Substitutions in a nanobody designed against a Synechococcus dehydratase

The target was a putative pterin-4-alpha-carbinolamine dehydratase from Synechococcus.

Target sequence: MARLLNDSELKELPSILPGWQVQDGKIKRTWRFNDFSEAFAFMVRVAMAAEQLGHHPDWSNSWNKVSIELVCHDLGGISDLDINLAKQINQICP

Starting nanobody, numbered sequentially along the chain: QVQLQESGGGLVQPGGSLRLSCAASGTDSEDSWHGWYRQAPGKERELVASILTEDIAFYAESVEGRFTISRDNVKNTLYLQMNSLKPEDTAMYYCRDYSSESWGQGTQVTVSS

Predicted complex (target, then binder):
Amino acid sequence: MARLLNDSELKELPSILPGWQVQDGKIKRTWRFNDFSEAFAFMVRVAMAAEQLGHHPDWSNSWNKVSIELVCHDLGGISDLDINLAKQINQICP
Amino acid sequence: QVQLQESGGGLVQPGGSLRLSCAASGTDSEDSWHGWYRQAPGKERELVASILTEDIAFYAESVEGRFTISRDNVKNTLYLQMNSLKPEDTAMYYCRDYSSESWGQGTQVTVSS
């Protein structure tokens, strides 16, 4: 089901997933909202998408800031599940 | 080594449709990420659409809703269905296999009245 992206594929990620960076073997993106309520609402919507997909982020929130990191821990790298979740997150908040 | 051959280009009137094909041969690219790019005269090559899986496809804003990327893994063939074509879509269209960083030779699409 899940497969790892190779180095050549990882080089192309910024062109299709705006805002996401490949770093430390993961894909990462940070958002800043107007206040905590908007940041938390965003996190709730992301949580619903993650649960439906069965793939969950490593993330943190501080006030209006949300930082999300995606990696497939079982495969030890960036997988198509990470890309799918990142795409859904971008649809929630571009 | 992956070899890519595009076909299906041609001359079409505005509002018309074309279906581009890209046949892959060589090493297995069935699960590879693939894309379509285009290059108009005097412009840089730009991404049109890419497909990672059947369910994960990405489109340039200028073509969204009009173009559809798909893949037939049995035939090892990538498709680009282009509907509601505009003169601005005139370009040489190339397919790309991201895993091997391979390009095809291109197929010309010309949209003119």
């Amino acid at each position: 089901m899940a497969r790892l992206l190779n180095d050549s594929e990882l080089k192309e990620l910024p062109s299709i997933l705006p805002g996401w960076q490949v770093q430390d073997g993961k894909i990462k993106r940070t958002w800043r909202f107007n206040d905590f309520s908007e940041a938390f609402a965003f996190m709730v919507r992301v949580a619903m998408a993650a649960e439906q997909l069965g793939h969950h982020p490593d993330w943190s929130n501080s006030w209006n800031k949300v930082s999300i990191e995606l990696v497939c821990h079982d495969l030890g790298g960036i997988s198509d599940l990470d890309i799918n979740l990142a795409k859904q997150i971008n649809q929630i908040c571009p | 080594q992956v070899q890519l051959q595009e076909s299906g280009g041609g001359l079409v009137q505005p509002g018309g449709s074309l279906r581009l094909s890209c046949a892959a041969s060589g090493t297995d690219s069935e699960d590879s990420w693939h894309g379509w790019y285009r290059q108009a005269p005097g412009k840089e090559r730009e991404l049109v659409a890419s497909i990672l899986t059947e369910d994960i496809a990405f489109y340039a804003e200028s073509v969204e809703g009009r173009f559809t990327i798909s893949r037939d893994n049995v035939k090892n063939t990538l498709y680009l269905q282009m509907n509601s074509l505009k003169p601005e879509d005139t370009a040489m269209y190339y397919c790309r296999d991201y895993s091997s960083e391979s390009w095809g030779q291109g197929t010309q699409v010309t949209v003119s009245s």

All structures and outcomes here were computed, and none was confirmed by experiment.

1. Ile56Leu changed a residue in the binder's CDR2 loop that rested against target Asn84. In our computational screen, it was predicted to strengthen binding, and the variant became the running best. Leucine kept that contact and also reached target Ile83. The two side chains are equal in size, so branching farther from the backbone probably suited this helix better.

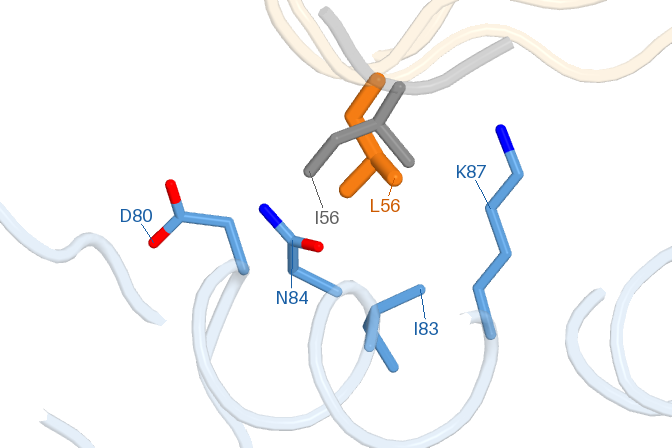
Ile56Leu near target Asp80, Ile83, Asn84 and Lys87, with the old side chain gray, the new one orange and target residues blue. Each close-up shows one of several predicted models, with close polar atoms joined by dashes; the text counts only contacts that most of the models share.

2. Ser32Ala+Trp33Leu altered CDR1, where the serine grazed target Arg3 and Glu9 and the tryptophan covered target Glu9, Glu12, Leu13 and Ile16. Per the model, binding moved downward, and the running best stood. Leucine kept a backbone hydrogen bond to target Glu9 but missed Leu13 and Ile16. Elsewhere, binder Ser99 lost its hydrogen bond to target Glu9, and binder Glu101 its packing against target Ser8. Either substitution could have contributed.

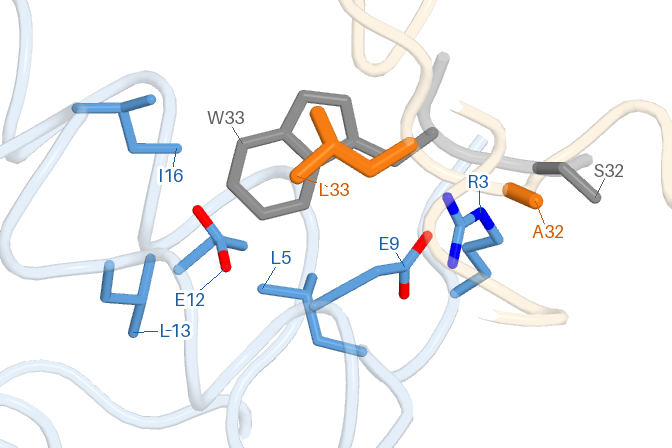
Ser32Ala+Trp33Leu near target Arg3, Glu9, Glu12, Leu13 and Ile16.

3. Trp33Leu alone removed the same ring from target Glu9, Glu12, Leu13 and Ile16. The variant showed a predicted affinity loss and was dropped. Leucine again reached only the glutamates, and neighbouring contacts disappeared, including the salt bridge from binder Arg96 to target Glu12. This substitution was thus harmful by itself, probably because leucine could not span the helix's hydrophobic patch.

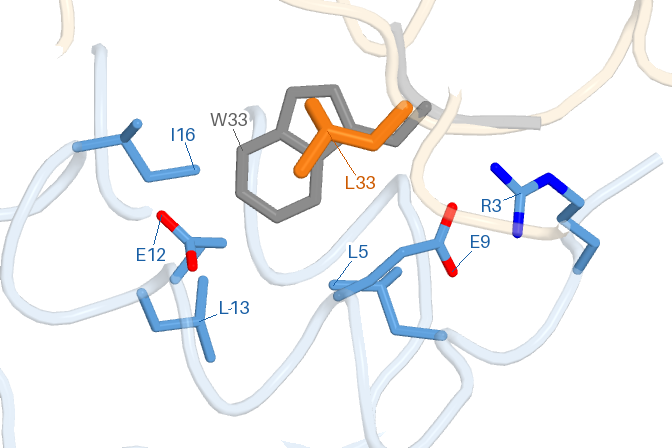
Trp33Leu near target Glu9, Glu12, Leu13 and Ile16.

4. Phe58Met replaced a CDR2 ring lying against target Ile16, Ile83 and Lys87. Here the substitution sharply lowered predicted binding and was discarded. The binder could not be placed reliably, leaving its new contacts unknown. A rigid ring may bridge these two target helices better than a flexible chain can.

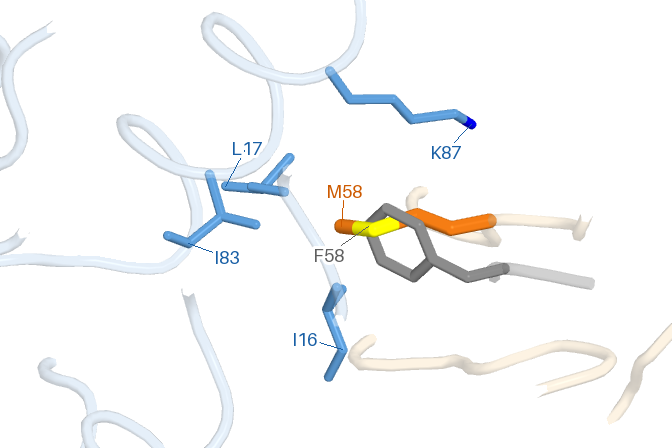
Phe58Met near target Ile16, Leu17, Ile83 and Lys87.

5. Trp33Phe+Ala57Thr changed the tryptophan covering target Glu9, Glu12, Leu13 and Ile16, and a CDR2 alanine with a backbone hydrogen bond to target Lys87. Our screen predicted stronger binding, making this the running best. Phenylalanine still met target Glu9 and Ile16, both positions kept their backbone bonds, and binder Tyr98 gained contact with target Glu9. Unlike leucine, the smaller ring reached Ile16, which may have mattered, though neither substitution could be credited alone.

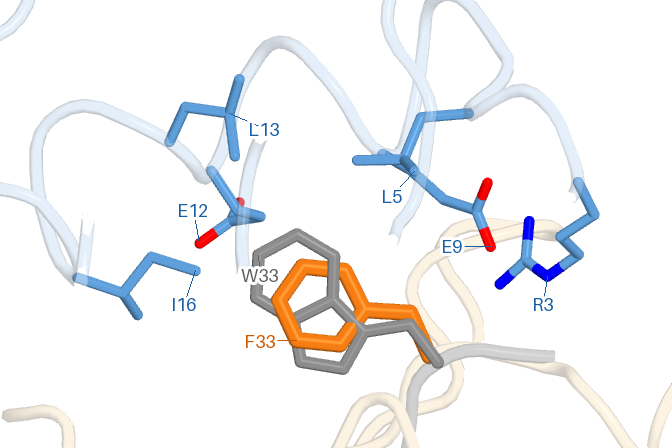
Trp33Phe near target Glu9, Glu12, Leu13 and Ile16.

6. Leu56Tyr+Glu101Phe introduced two rings. The leucine had touched target Ile83, Asn84 and Lys87, while the CDR3 glutamate had hydrogen-bonded to target Ser8 and formed a salt bridge with Lys11. Modelled binding fell far below the running best, which was retained. No dependable pose emerged. Tyrosine may have crowded its site, and phenylalanine could supply neither of glutamate's polar interactions.

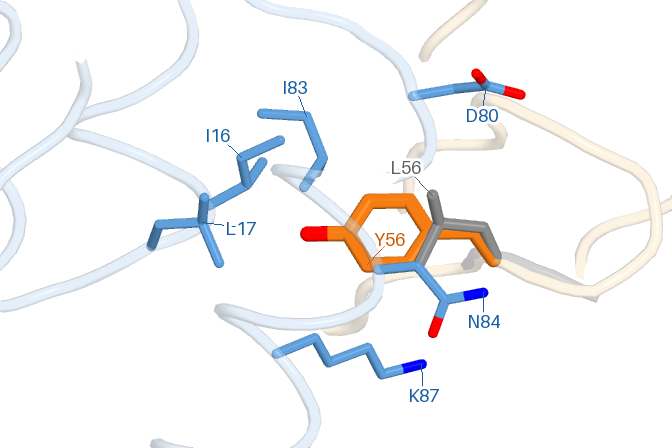
Leu56Tyr laid onto the earlier design's pose, near target Ile83, Asn84 and Lys87.

7. Glu101Met changed only the binder's partner for target Ser8 and Lys11. The variant gave a large predicted affinity loss and was set aside. Its position on the target was uncertain. Methionine roughly matches glutamate in length, so the loss suggested that this site favored a charged side chain able to accept hydrogen bonds.

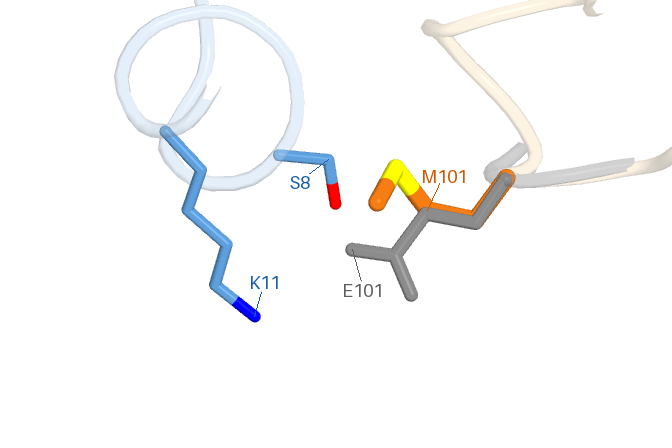
Glu101Met laid onto the earlier design's pose, near target Ser8 and Lys11.

8. Phe33Leu+Phe58Val replaced two binder rings, the first touching target Glu9 and Ile16, the second target Ile16, Ile83 and Lys87. Here the pair lowered predicted binding and was not kept. The binder adopted a different pose, with leucine making no consistent contact and valine meeting target Glu12 and Ile16. Together, the rings had probably helped set its orientation.

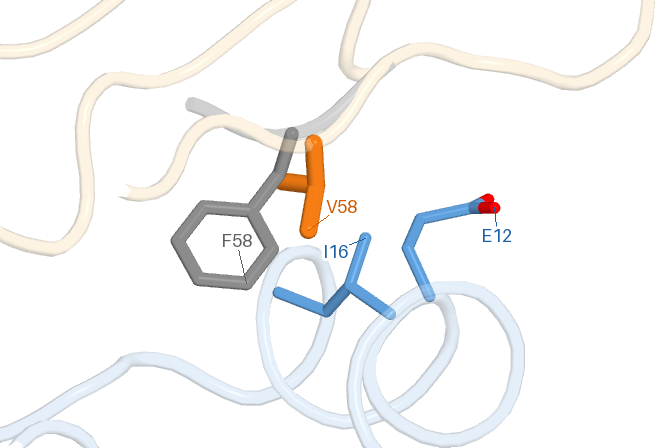
Phe58Val near target Glu12 and Ile16, with the old binder laid onto the new pose.

9. Leu56Ile restored the starting residue where leucine contacted target Ile83, Asn84 and Lys87. In the screen, it was predicted to weaken binding greatly, so leucine stayed. Isoleucine touched target Asp80 and Asn84, and binder Phe33 lost its backbone hydrogen bond to target Glu9. As in the first variant, leucine's reach to target Ile83 seemed important.

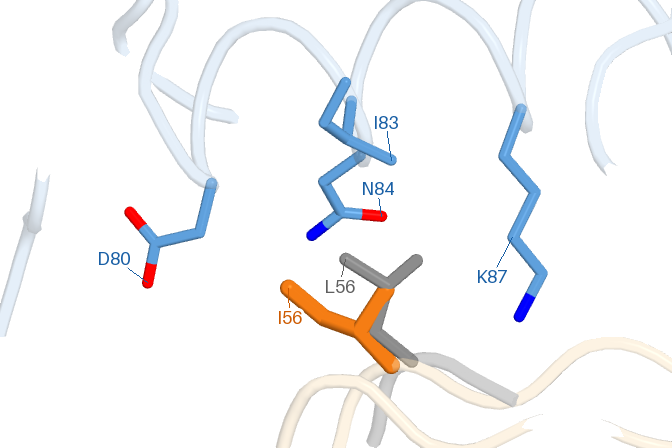
Leu56Ile near target Asp80, Ile83, Asn84 and Lys87.

10. Leu56Met put an unbranched chain in place of the same leucine on target Ile83, Asn84 and Lys87. Per the model, binding moved steeply downward, leaving the running best unchanged. There was no trustworthy pose to inspect. Hydrophobicity alone was apparently insufficient here, and leucine's particular shape probably counted.

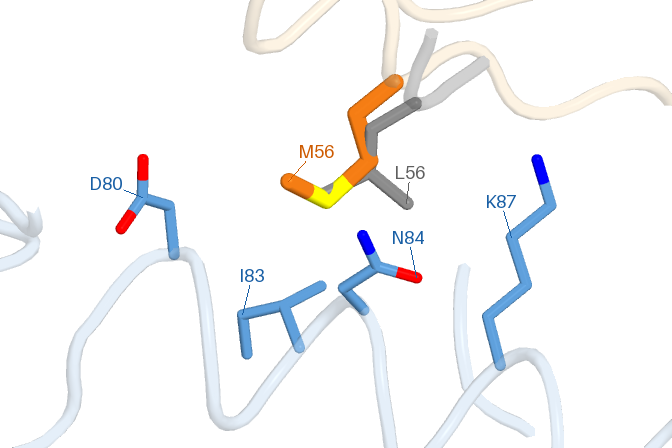
Leu56Met near target Asp80, Ile83, Asn84 and Lys87.

11. Arg96Asp+Tyr98Trp altered CDR3, where arginine formed a salt bridge with target Glu12 and tyrosine leaned on target Glu9 and Glu12. The variant brought a large predicted affinity loss and was dropped. The complex could not be modelled with confidence. Aspartate may have repelled target Glu12, and tryptophan may have been too bulky, but their effects were not separated.

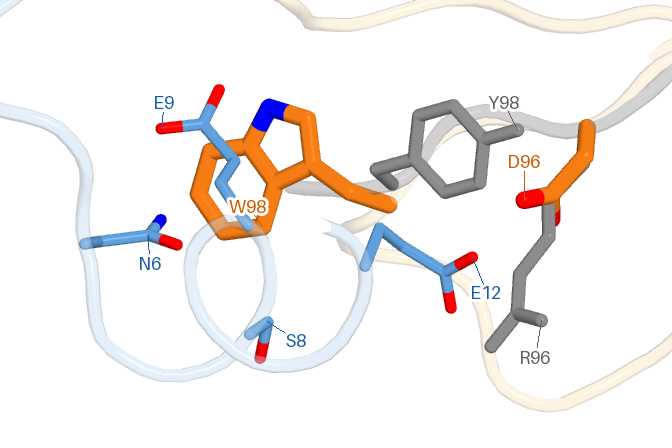
Arg96Asp+Tyr98Trp laid onto the earlier design's pose, near target Glu9 and Glu12.

12. Phe33Trp+Ser99Asn changed the ring on target Glu9 and Ile16, and a CDR3 serine hydrogen-bonded to that same glutamate. Here the pair reduced predicted binding and was not carried forward. Tryptophan added target Leu5 and Leu13, but asparagine bonded to target Asn6 instead of Glu9, and binder Tyr98 also left Glu9. The wider packing may not have offset the looser hold on this glutamate.

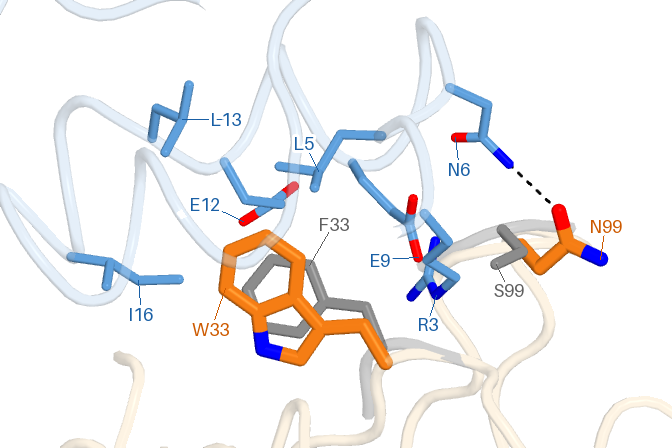
Phe33Trp+Ser99Asn near target Leu5, Asn6, Glu9, Leu13 and Ile16.

13. Leu52Asn replaced a CDR2 leucine nestled against target Asp80 and Ile83. Our screen predicted much weaker binding, and the running best stood. No reliable placement was found. Asparagine is similar in size but polar, so it probably made a poor partner for the hydrocarbon surface of target Ile83.

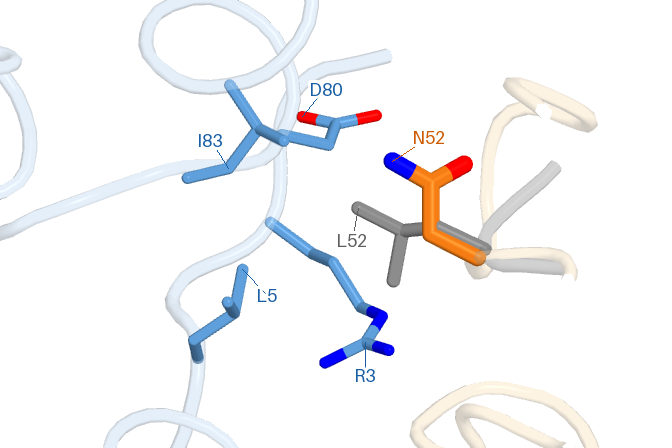
Leu52Asn laid onto the earlier design's pose, near target Asp80 and Ile83.

14. Tyr98Ile exchanged the CDR3 ring on target Glu9 and Glu12 for a smaller, branched side chain. Modelled binding moved strongly upward, and this variant became the running best. Isoleucine touched both glutamates. Binder Ser99 gained a backbone hydrogen bond to target Asn6, while binder Phe33 lost its own to target Glu9. A compact residue may have let CDR3 settle better, although these contacts did not explain so large a gain.

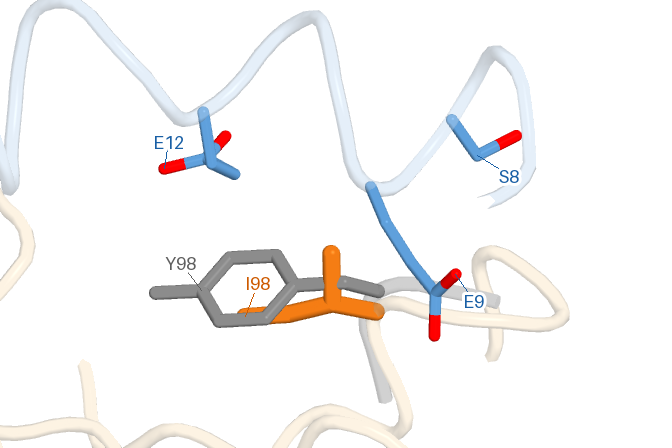
Tyr98Ile near target Ser8, Glu9 and Glu12.

15. Phe58Met+Ser99Pro changed the ring spanning target Ile16, Ile83 and Lys87, and the serine bonded to target Asn6 and Glu9. The variant produced a large predicted affinity loss and was discarded. Methionine reached only target Ile16. Proline kept the backbone bond to target Asn6 and still touched Glu9, but without a hydrogen bond. Both losses plausibly contributed, and Phe58Met had already fared badly alone.

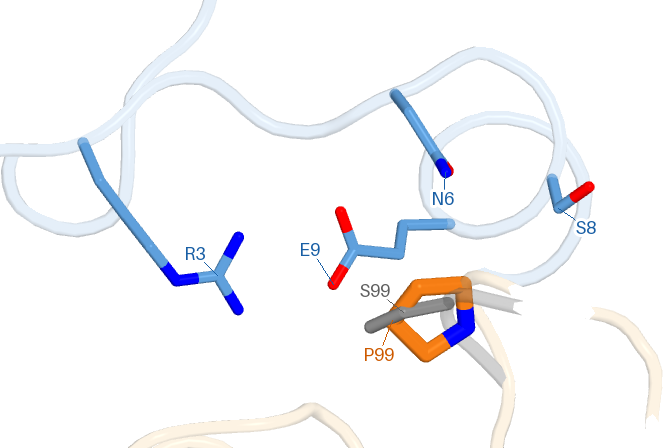
Ser99Pro near target Arg3, Asn6, Ser8 and Glu9.

16. Ser32Ala+Phe33Leu altered the serine that brushed target Arg3 and the ring resting on target Glu9 and Ile16. Here the pair lowered computed binding, so the running best remained. Alanine made only marginal contact. Leucine regained the backbone bond to target Glu9 but lost Ile16, while binder Phe58 picked up target Leu17. The missing Ile16 contact was the likely cost, as in earlier variants with leucine here.

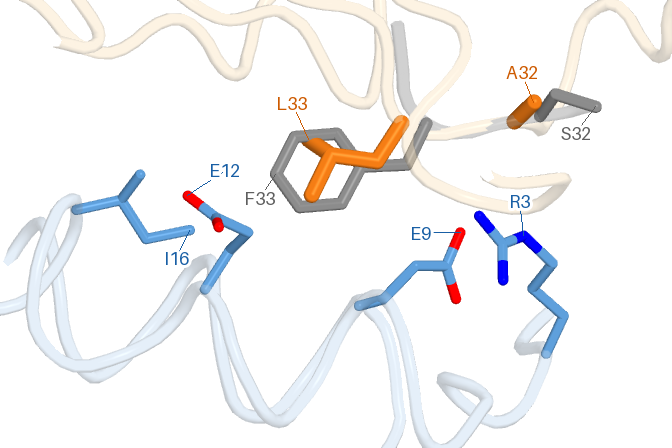
Ser32Ala+Phe33Leu near target Arg3, Glu9, Glu12 and Ile16.

17. Asp31Asn+Arg96Asp changed a CDR1 aspartate with a backbone hydrogen bond to target Arg3, and the arginine paired with target Glu12. In the screen, the pair was predicted to weaken binding severely and was rejected. The pose was too uncertain to show contacts. Both variants containing Arg96Asp fared badly, consistent with repulsion from target Glu12, though neither isolated it.

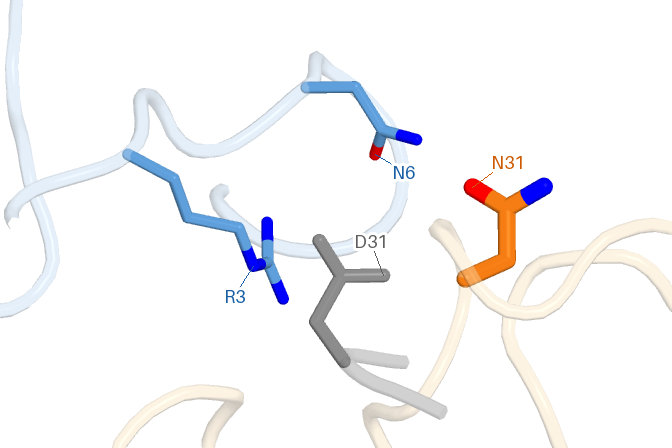
Asp31Asn laid onto the earlier design's pose, near target Arg3 and Asn6.

18. Ser32Lys+Leu56Glu placed charges where serine skimmed target Arg3 and leucine lay against target Ile83, Asn84 and Lys87. Per the model, binding dropped far below the running best, which was kept. No convincing arrangement emerged. Lysine may have been repelled by target Arg3, while glutamate probably suited target Ile83 poorly.

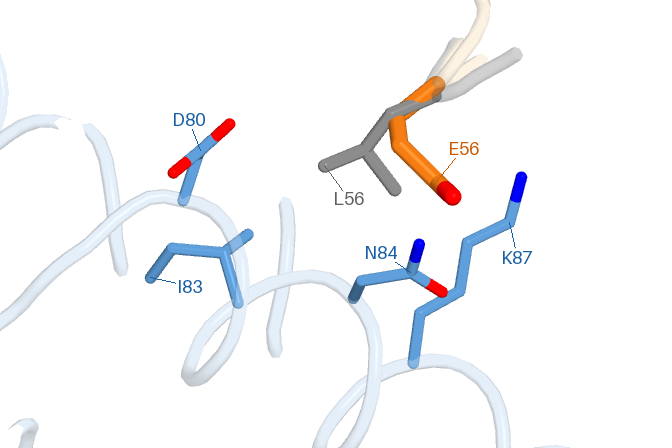
Leu56Glu laid onto the earlier design's pose, near target Asp80, Ile83, Asn84 and Lys87.

19. Glu30Ser+Ser99Asp replaced a CDR1 glutamate with no lasting target contact, and the serine bonded to target Asn6 and Glu9. The variant showed a large predicted affinity loss and was dropped. Binder position 30 still made no regular contact, while the aspartate sat against target Glu9 with neither hydrogen bond. Repulsion between these negative charges was the likeliest cause, although Ser99Asp was not tested alone.

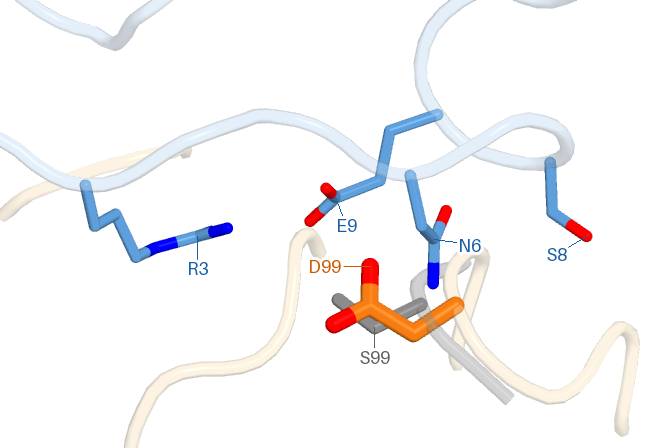
Ser99Asp near target Arg3, Asn6, Ser8 and Glu9.

The overall best was variant 14, which carried Trp33Phe+Ile56Leu+Ala57Thr+Tyr98Ile and was predicted to bind far better than the starting nanobody. In its confidently modelled interface, binder framework residue Tyr37 also hydrogen-bonded to target Glu12, and binder Glu101 held target Ser8 without the earlier salt bridge to Lys11.

Final sequence: QVQLQESGGGLVQPGGSLRLSCAASGTDSEDSFHGWYRQAPGKERELVASILTEDLTFYAESVEGRFTISRDNVKNTLYLQMNSLKPEDTAMYYCRDISSESWGQGTQVTVSS

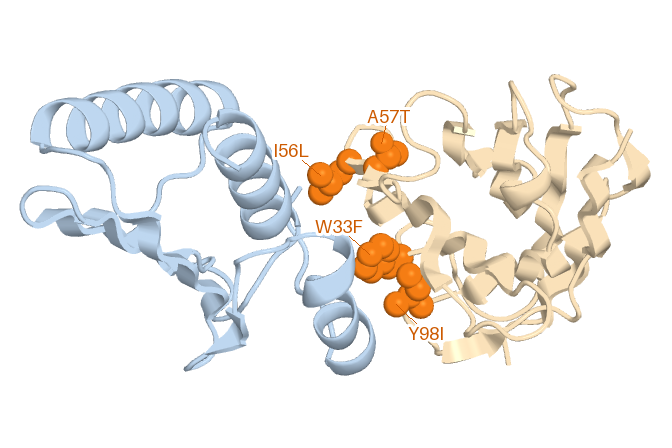
The final complex, with the target pale blue, the binder pale orange and side chains that differ from the start as orange spheres.

Against this target, the predictions favored closely fitted hydrophobic side chains over target Ile16 and Ile83: an aromatic ring at binder position 33, phenylalanine at 58, and leucines at 52 and 56. Along the target's polar stretch from Asn6 to Glu12, they favored a binder with compact isoleucine at 98, flanked by positive Arg96 and the hydrogen-bonding Ser99 and Glu101. Binder positions 31 and 57 contributed backbone hydrogen bonds, with no clear side-chain preference established.

The predictions disfavored leucine at binder position 33, asparagine at 52, isoleucine at 56, and methionine at 56, 58 or 101, so even conservative substitutions could be costly. On the evidence of paired substitutions only, they also argued against negative charge at binder positions 96 and 99, beside target Glu12 and Glu9.